Interviewer: The target is a MarR family DNA-binding transcriptional regulator from Raineyella: MIEQQSRPIGYWAKHLDTLINRAFEQALQDDDVTRRQWQVLSTLSWGGRSAESLHETLDAFRCDEGDSLDAAIKALEQRGWLVARDGILALTTAGETACEDLRQDVDKVRADMSRGISPEDFRIAVDTLQAMCDNLSPAHKD

The starting minibinder is: QSLKEEAEELYEKAFRLLQKGASKEERKEILREALDIRRRERRQPSPDSEKIERIIEQILDFFGLPYEQ

In silico complex, binder last:
Amino acid sequence: MIEQQSRPIGYWAKHLDTLINRAFEQALQDDDVTRRQWQVLSTLSWGGRSAESLHETLDAFRCDEGDSLDAAIKALEQRGWLVARDGILALTTAGETACEDLRQDVDKVRADMSRGISPEDFRIAVDTLQAMCDNLSPAHKD
Amino acid sequence: QSLKEEAEELYEKAFRLLQKGASKEERKEILREALDIRRRERRQPSPDSEKIERIIEQILDFFGLPYEQ
């Protein structure tokens, strides 16, 4: 029997999501990069893209920080981290280095979260949460 | 060893690297190995295919690598 002070799984899921988001936002703030800027950096780290392609990819995401995608692109360009050439946006060498440094800080969030947890337990936790989400979701029909 | 066991071993390797801080070279090697396992699984699907796909997806998520299915 669960004691009065036990929390249900929904509490823990919401609390963990809140803590992850807070830690992620703190990592971005510590590196003086907005969430929109990180989205652009991480996307372009896989290769250059037209502005249209980047907009199609990223305009679907909600952004609570308030800066526009165009403002983030301009800020990164002014920092010397991306260039526009022949209609293609791509990271400069400095941008790639900045992205790598920032990724290490972002990755630390997951490293911290996993401390003391075995690989198998972590994998099973993710699989179980996904299965619960699947069980509660409508059928995957188009 | 089975392809599922290969995926599970790679997951453990990736998880340990994430915990101690993976270098760019280490991330690239994990990615290469994960993609190889996925290609082999998709060429010869099995009852384990869905589980292998989920293991590989989690490996790719460790390093924040955007990825097409």

Designer: Every structure and outcome here comes from computational prediction, with nothing measured in a lab.

Interviewer: Does the first candidate, with binder mutations Arg27 to Tyr and Pro66 to Met, show enhanced predicted affinity?

Designer: No, comparable. On helix 2, Tyr27 trades arginine's salt bridge with target Glu100 for a hydrogen bond to target Asp107, and removes a positive charge near target Arg103. These effects may cancel. Met66, in a loop, reaches target Thr43. The starting design remains the template, our best so far.

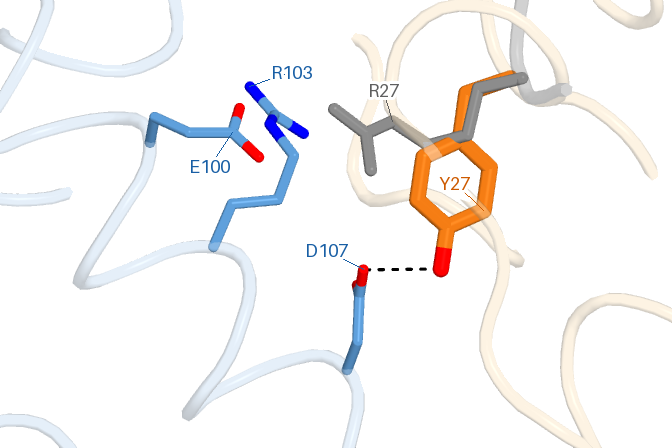
Arg27 to Tyr, with the old side chain gray, the new one orange, and target Glu100, Arg103 and Asp107 blue. Dashes in these pictures mark polar contacts in a single prediction; the text counts only contacts that most of the models share.

Interviewer: Do Glu12 to Asp and Phe15 to Asn help or hurt?

Designer: They hurt predicted binding badly, and no reliable pose emerges. In the template's helix 1, Glu12 touches target Pro119, while Phe15 lies against target Ser114, Ile117, Ser118, Pro119 and Phe122. Small, polar asparagine probably cannot cover that largely nonpolar patch.

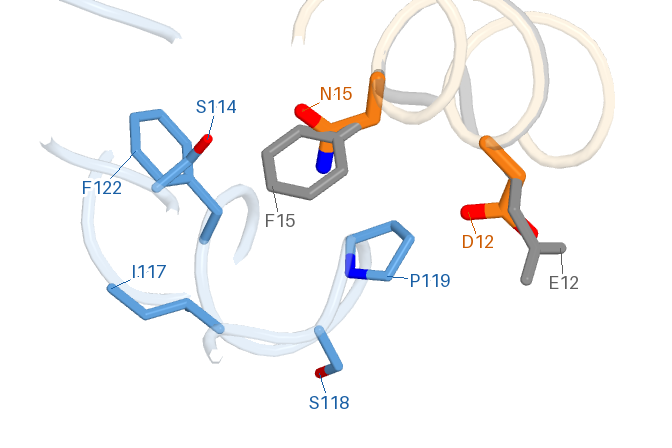
Phe15 to Asn and Glu12 to Asp, laid onto the template's pose near target Ile117, Pro119 and Phe122.

Interviewer: What do Glu8 to Lys and Phe15 to Asn do to affinity?

Designer: They reduce it sharply in the prediction, again leaving no trustworthy pose. Glu8 only grazes target Arg123, so the shared loss of Phe15 is the likelier cause. Neither pair is kept.

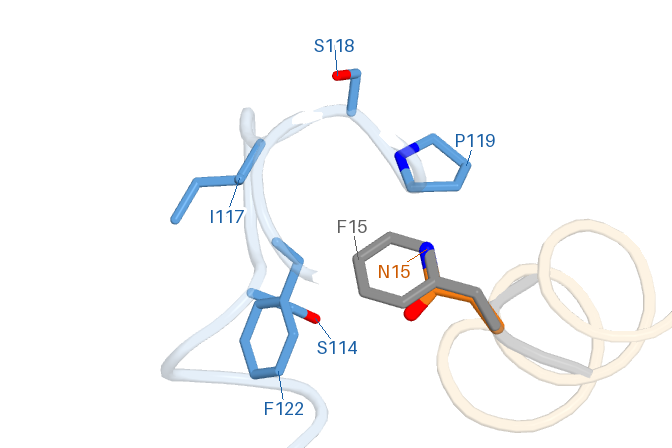
Phe15 to Asn, laid onto the template's pose near target Ile117, Pro119 and Phe122.

Interviewer: Do Glu12 to Met and Gln19 to Asn enhance affinity?

Designer: No, it is predicted to be comparable, so the template stays. Met12 still touches target Pro119. On the same helix, the shorter Asn19 keeps a hydrogen bond to target Ser114 but loses glutamine's bond to that residue's backbone.

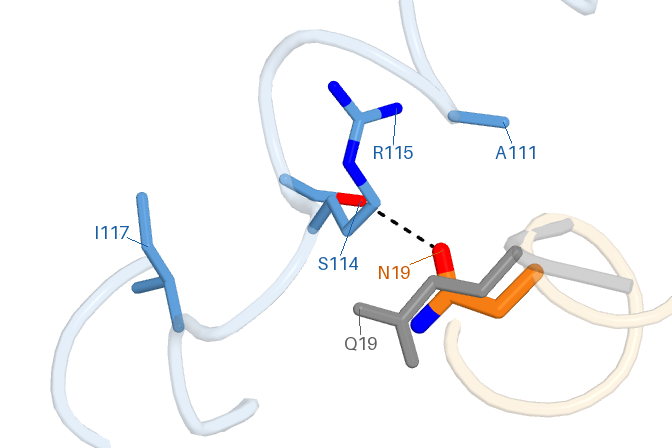
Gln19 to Asn, near target Ala111, Ser114 and Ile117.

Interviewer: Do Leu18 to Met and Leu31 to Val help or hurt?

Designer: They help predicted binding, and both enter the template. Leu18 on helix 1 contacts target Asp107 and Arg110, whereas Met18 contacts Arg110 and Ser114. Its flexible chain may fit that surface better. Val31 on helix 2 keeps leucine's contact with target Trp46. Either mutation could be responsible.

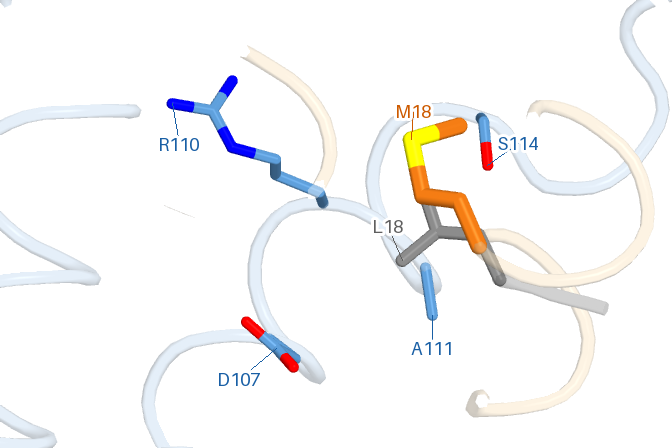
Leu18 to Met, near target Asp107, Arg110 and Ser114.

Interviewer: What do Lys51 to Gln and Arg54 to Leu do to affinity?

Designer: They leave predicted affinity about where it is, and aren't kept. Both sit on helix 3. Neither Lys51 nor Gln51 holds a steady target contact, and Leu54 rests against target Gln130 as arginine does. These positive charges seem dispensable here.

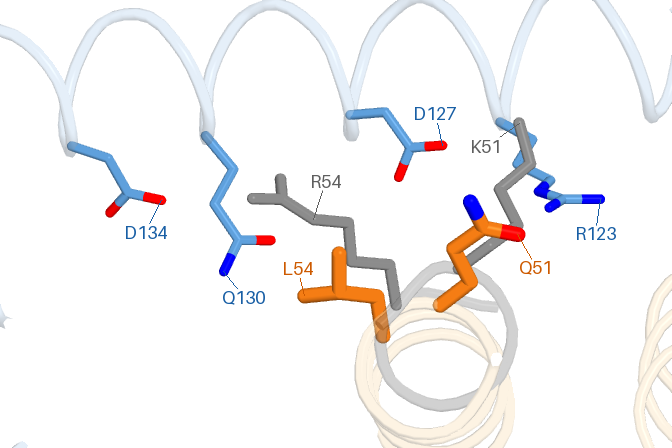
Arg54 to Leu and Lys51 to Gln, near target Arg123, Asp127 and Gln130.

Interviewer: Do Lys24 to His and Leu65 to Met enhance affinity over the template?

Designer: No, the prediction is comparable, so the template stands. Position 24 on helix 2 only skims the target near its Glu100, with either residue. In the loop after helix 3, methionine replaces leucine against target Trp46, preserving a nonpolar contact.

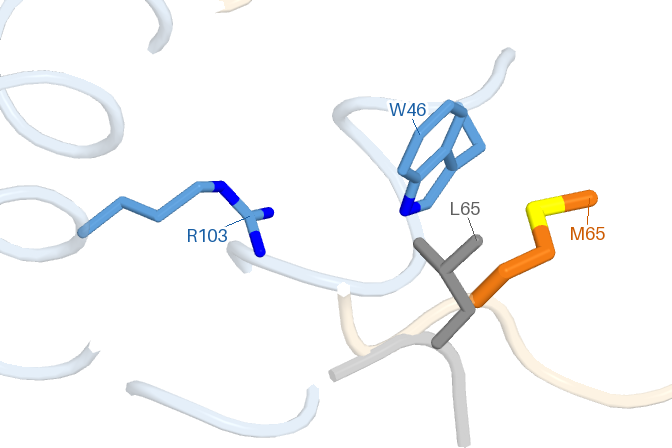
Leu65 to Met, near target Trp46 and Arg103.

Interviewer: Do Gln19 to Val and Arg27 to His help or hurt?

Designer: They hurt predicted binding and are dropped. Valine cannot make Gln19's hydrogen bonds to the backbone of target Ser114 and Ile117. His27, shorter and mostly neutral, loses arginine's salt bridges with target Glu100 and Asp107. Binder Phe63 also loses its backbone hydrogen bond to target Arg103. Any of these losses could matter.

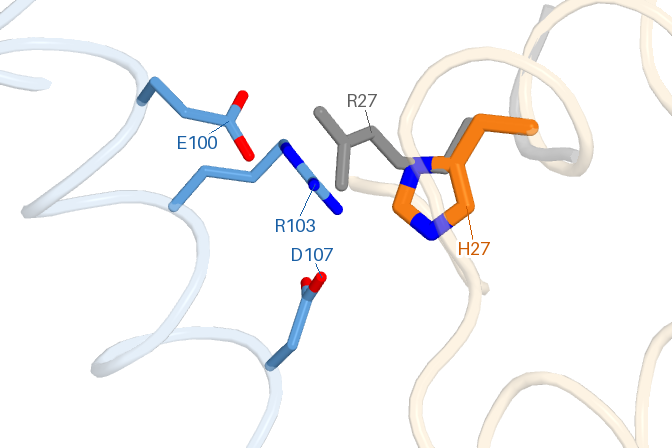
Arg27 to His, near target Glu100, Arg103 and Asp107.

Interviewer: What do Phe15 to Leu and Tyr67 to Val do to affinity?

Designer: They greatly reduce predicted affinity, so both are discarded. Leu15 still reaches target Pro119 and Phe122, but not Ser114, Ile117 or Ser118. In the final loop, Val67 gives up only faint contacts with target Thr57 and Phe61. That suggests position 15 needs the ring's breadth as well as its hydrophobicity.

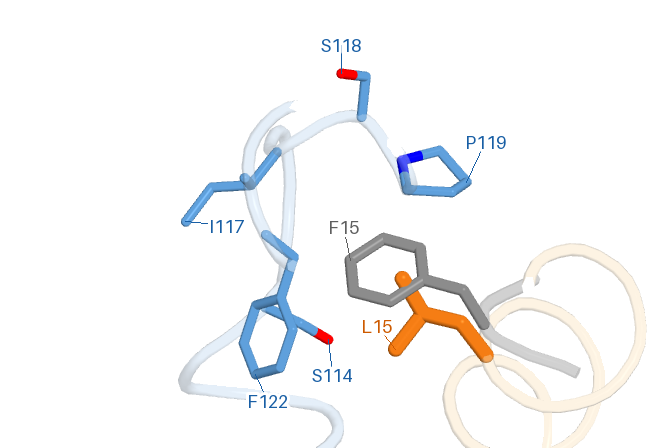
Phe15 to Leu, near target Ser114, Ile117, Ser118, Pro119 and Phe122.

Interviewer: Do Gly21 to Met, Lys28 to Arg and Ile55 to Leu enhance affinity?

Designer: Yes, it is predicted to be enhanced, and all three join the template. Neither Gly21, in the loop after helix 1, nor Lys28, on helix 2, has a steady target contact. Met21 now stretches across target Gln104, Asp107, Lys108 and Ala111. Arg28 leans on target Trp46 and hydrogen bonds to the backbone of target Ser45. Leu55 on helix 3 keeps isoleucine's contact with target Arg123. The added surface plausibly explains the gain, though no single mutation can take the credit.

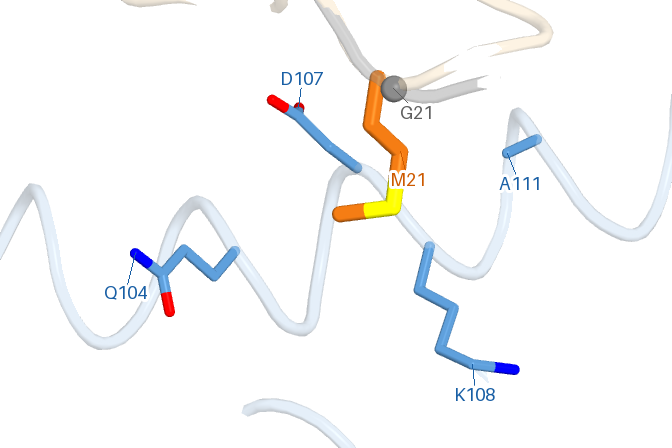
Gly21 to Met, near target Gln104, Asp107, Lys108 and Ala111.

Interviewer: Do Tyr11 to Gln, Lys24 to Ala and Tyr67 to Ser help or hurt?

Designer: They hurt, by the prediction, and aren't kept. Tyr11 on helix 1 covers target Pro119 and Arg123 and hydrogen bonds to the latter's backbone. Gln11 still bonds to Arg123 but leaves Pro119. Ser67 loses tyrosine's contact with target Phe61, while position 24 stays marginal. Losing aromatic surface may be the cost.

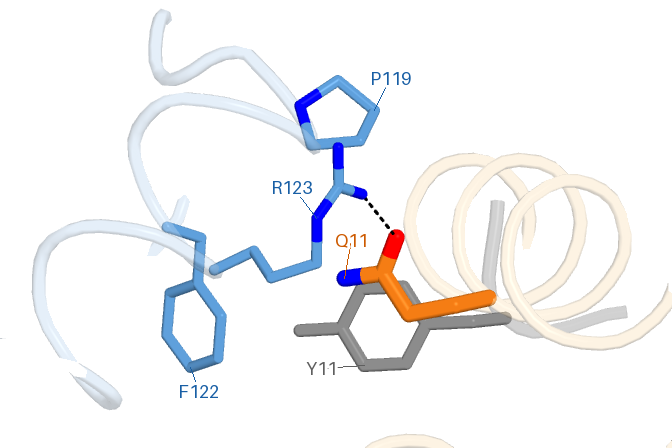
Tyr11 to Gln, near target Pro119, Phe122 and Arg123.

Interviewer: What do Glu12 to Val and Leu65 to Ala do to affinity?

Designer: They raise predicted affinity, giving a new template. Val12 keeps the contact with target Pro119, and Ala65 the one with target Trp46. Binder Gly64 gains a backbone hydrogen bond to that tryptophan and binder Pro66 settles against it, although Tyr67 leaves target Phe61. Since methionine brings no evident gain at either position, compactness may matter, with alanine perhaps letting the loop approach more closely.

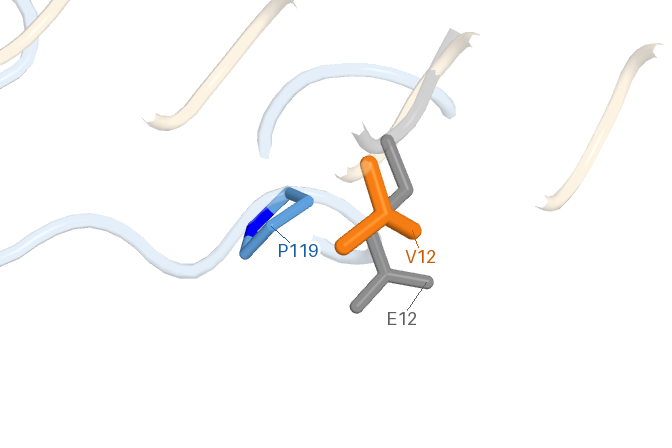
Glu12 to Val, beside target Pro119.

Interviewer: Do Met21 to Glu and Leu55 to Asp enhance affinity?

Designer: No, predicted affinity is diminished, and the template holds. Glu21 keeps target Lys108 and Ala111 but loses Gln104 and Asp107, whose negative charge may repel it. Asp55 swaps leucine's packing for a salt bridge with target Arg123, and binder Gln58 loses its hydrogen bond to target Asp127. The new charge pair apparently cannot offset the losses.

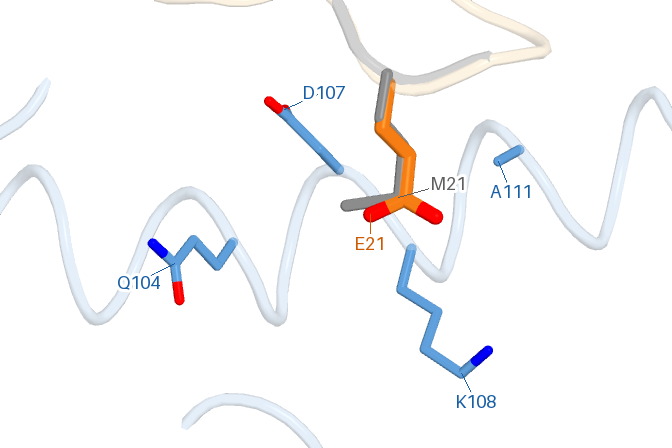
Met21 to Glu, near target Gln104, Asp107, Lys108 and Ala111.

Interviewer: Do Phe15 to Ile and Pro66 to Trp help or hurt?

Designer: They hurt predicted binding and are set aside. The pose shifts. Ile15 touches target Pro119, Phe122 and Arg123 but abandons Ser114, Ile117 and Ser118, and binder Tyr11 and Val12 come away from Pro119. Trp66 contacts target Phe61 in place of Trp46. Both regions change, so the cause is uncertain.

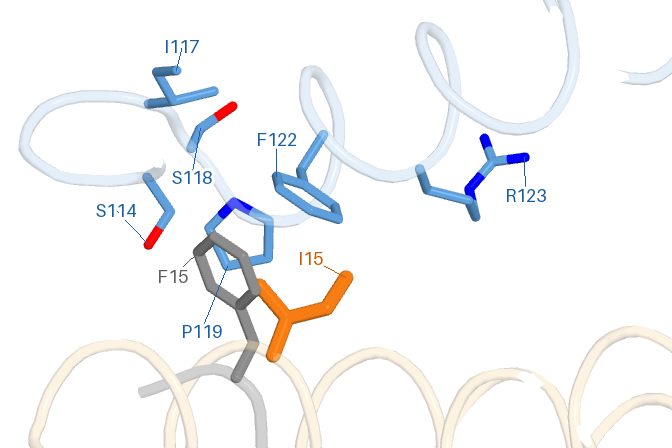
Phe15 to Ile, near target Ser114, Ile117, Pro119, Phe122 and Arg123.

Interviewer: What do Phe15 to Tyr and Ala65 to Ser do to affinity?

Designer: They reduce it in the prediction, so neither stays. Tyr15 keeps phenylalanine's contacts and adds a hydrogen bond to the backbone of target Ile117. Ser65 still touches target Trp46, but binder Arg27 and Gly64 lose their contacts with it. The cost could lie there, or in burying a hydroxyl at position 15.

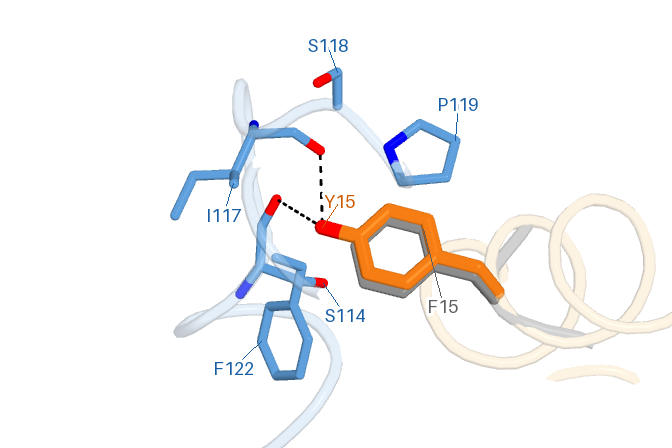
Phe15 to Tyr, near target Ser114, Ile117, Pro119 and Phe122.

Interviewer: Do Phe15 to Ile and Lys24 to Ile enhance affinity?

Designer: No, predicted affinity is greatly diminished. Ile15 again loses target Ser114, Ile117 and Ser118, and binder Tyr11 and Val12 again leave target Pro119. That repetition implicates the branched side chain at 15. Ile24 also loosens lysine's contact with target Glu100, though the contacts don't clearly explain why this drop is larger.

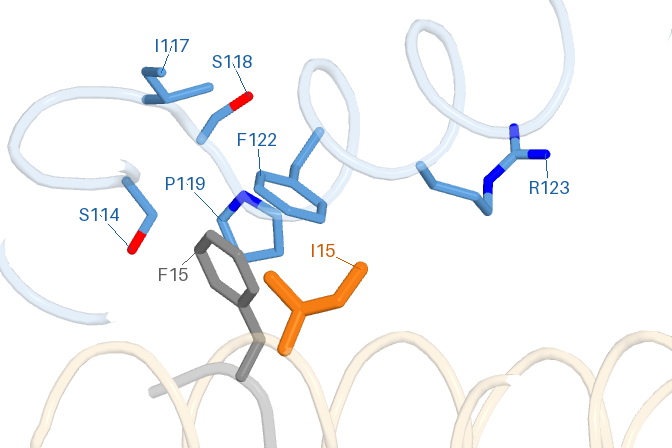
Phe15 to Ile, with target Ser114, Ile117, Ser118, Pro119, Phe122 and Arg123.

Interviewer: Which design is best overall?

Designer: The template carrying Glu12 to Val, Leu18 to Met, Gly21 to Met, Lys28 to Arg, Leu31 to Val, Ile55 to Leu and Leu65 to Ala. It is predicted to bind far better than the start, with a confidently modelled interface: QSLKEEAEELYVKAFRLMQKMASKEERREIVREALDIRRRERRQPSPDSEKIERLIEQILDFFGAPYEQ

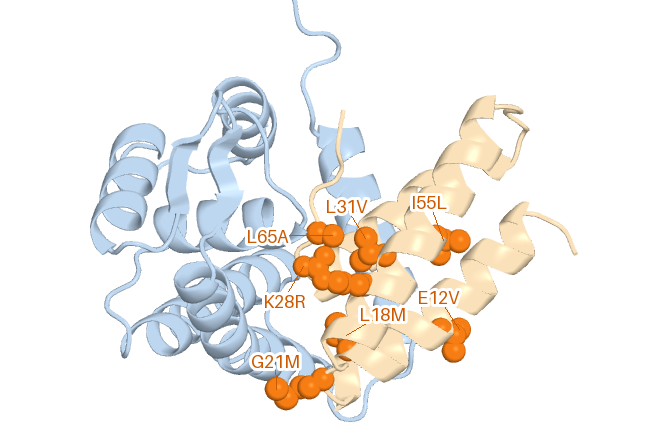
The final complex, with the target pale blue, the binder pale orange, and side chains that differ from the start as orange spheres.

Interviewer: What does this target want from a binder?

Designer: Above all, the predictions favor phenylalanine at binder position 15, covering the target patch around Ile117, Pro119 and Phe122, with Tyr11 and a compact Val12 alongside. They favor flexible, nonpolar side chains at 18 and 21, a hydrogen bonder at 19 for target Ser114, and leucine at 55 against target Arg123. Position 27 appears to need a long polar group that reaches target Glu100 or Asp107. Around target Trp46, they favor Arg28, Val31 and a close-fitting loop with a small, nonpolar residue at 65.

They argue against replacing Phe15, stripping the polar contacts from 19 and 27 together, or putting acids at both 21 and 55. Because the mutations come in groups, each preference for a single position remains an inference.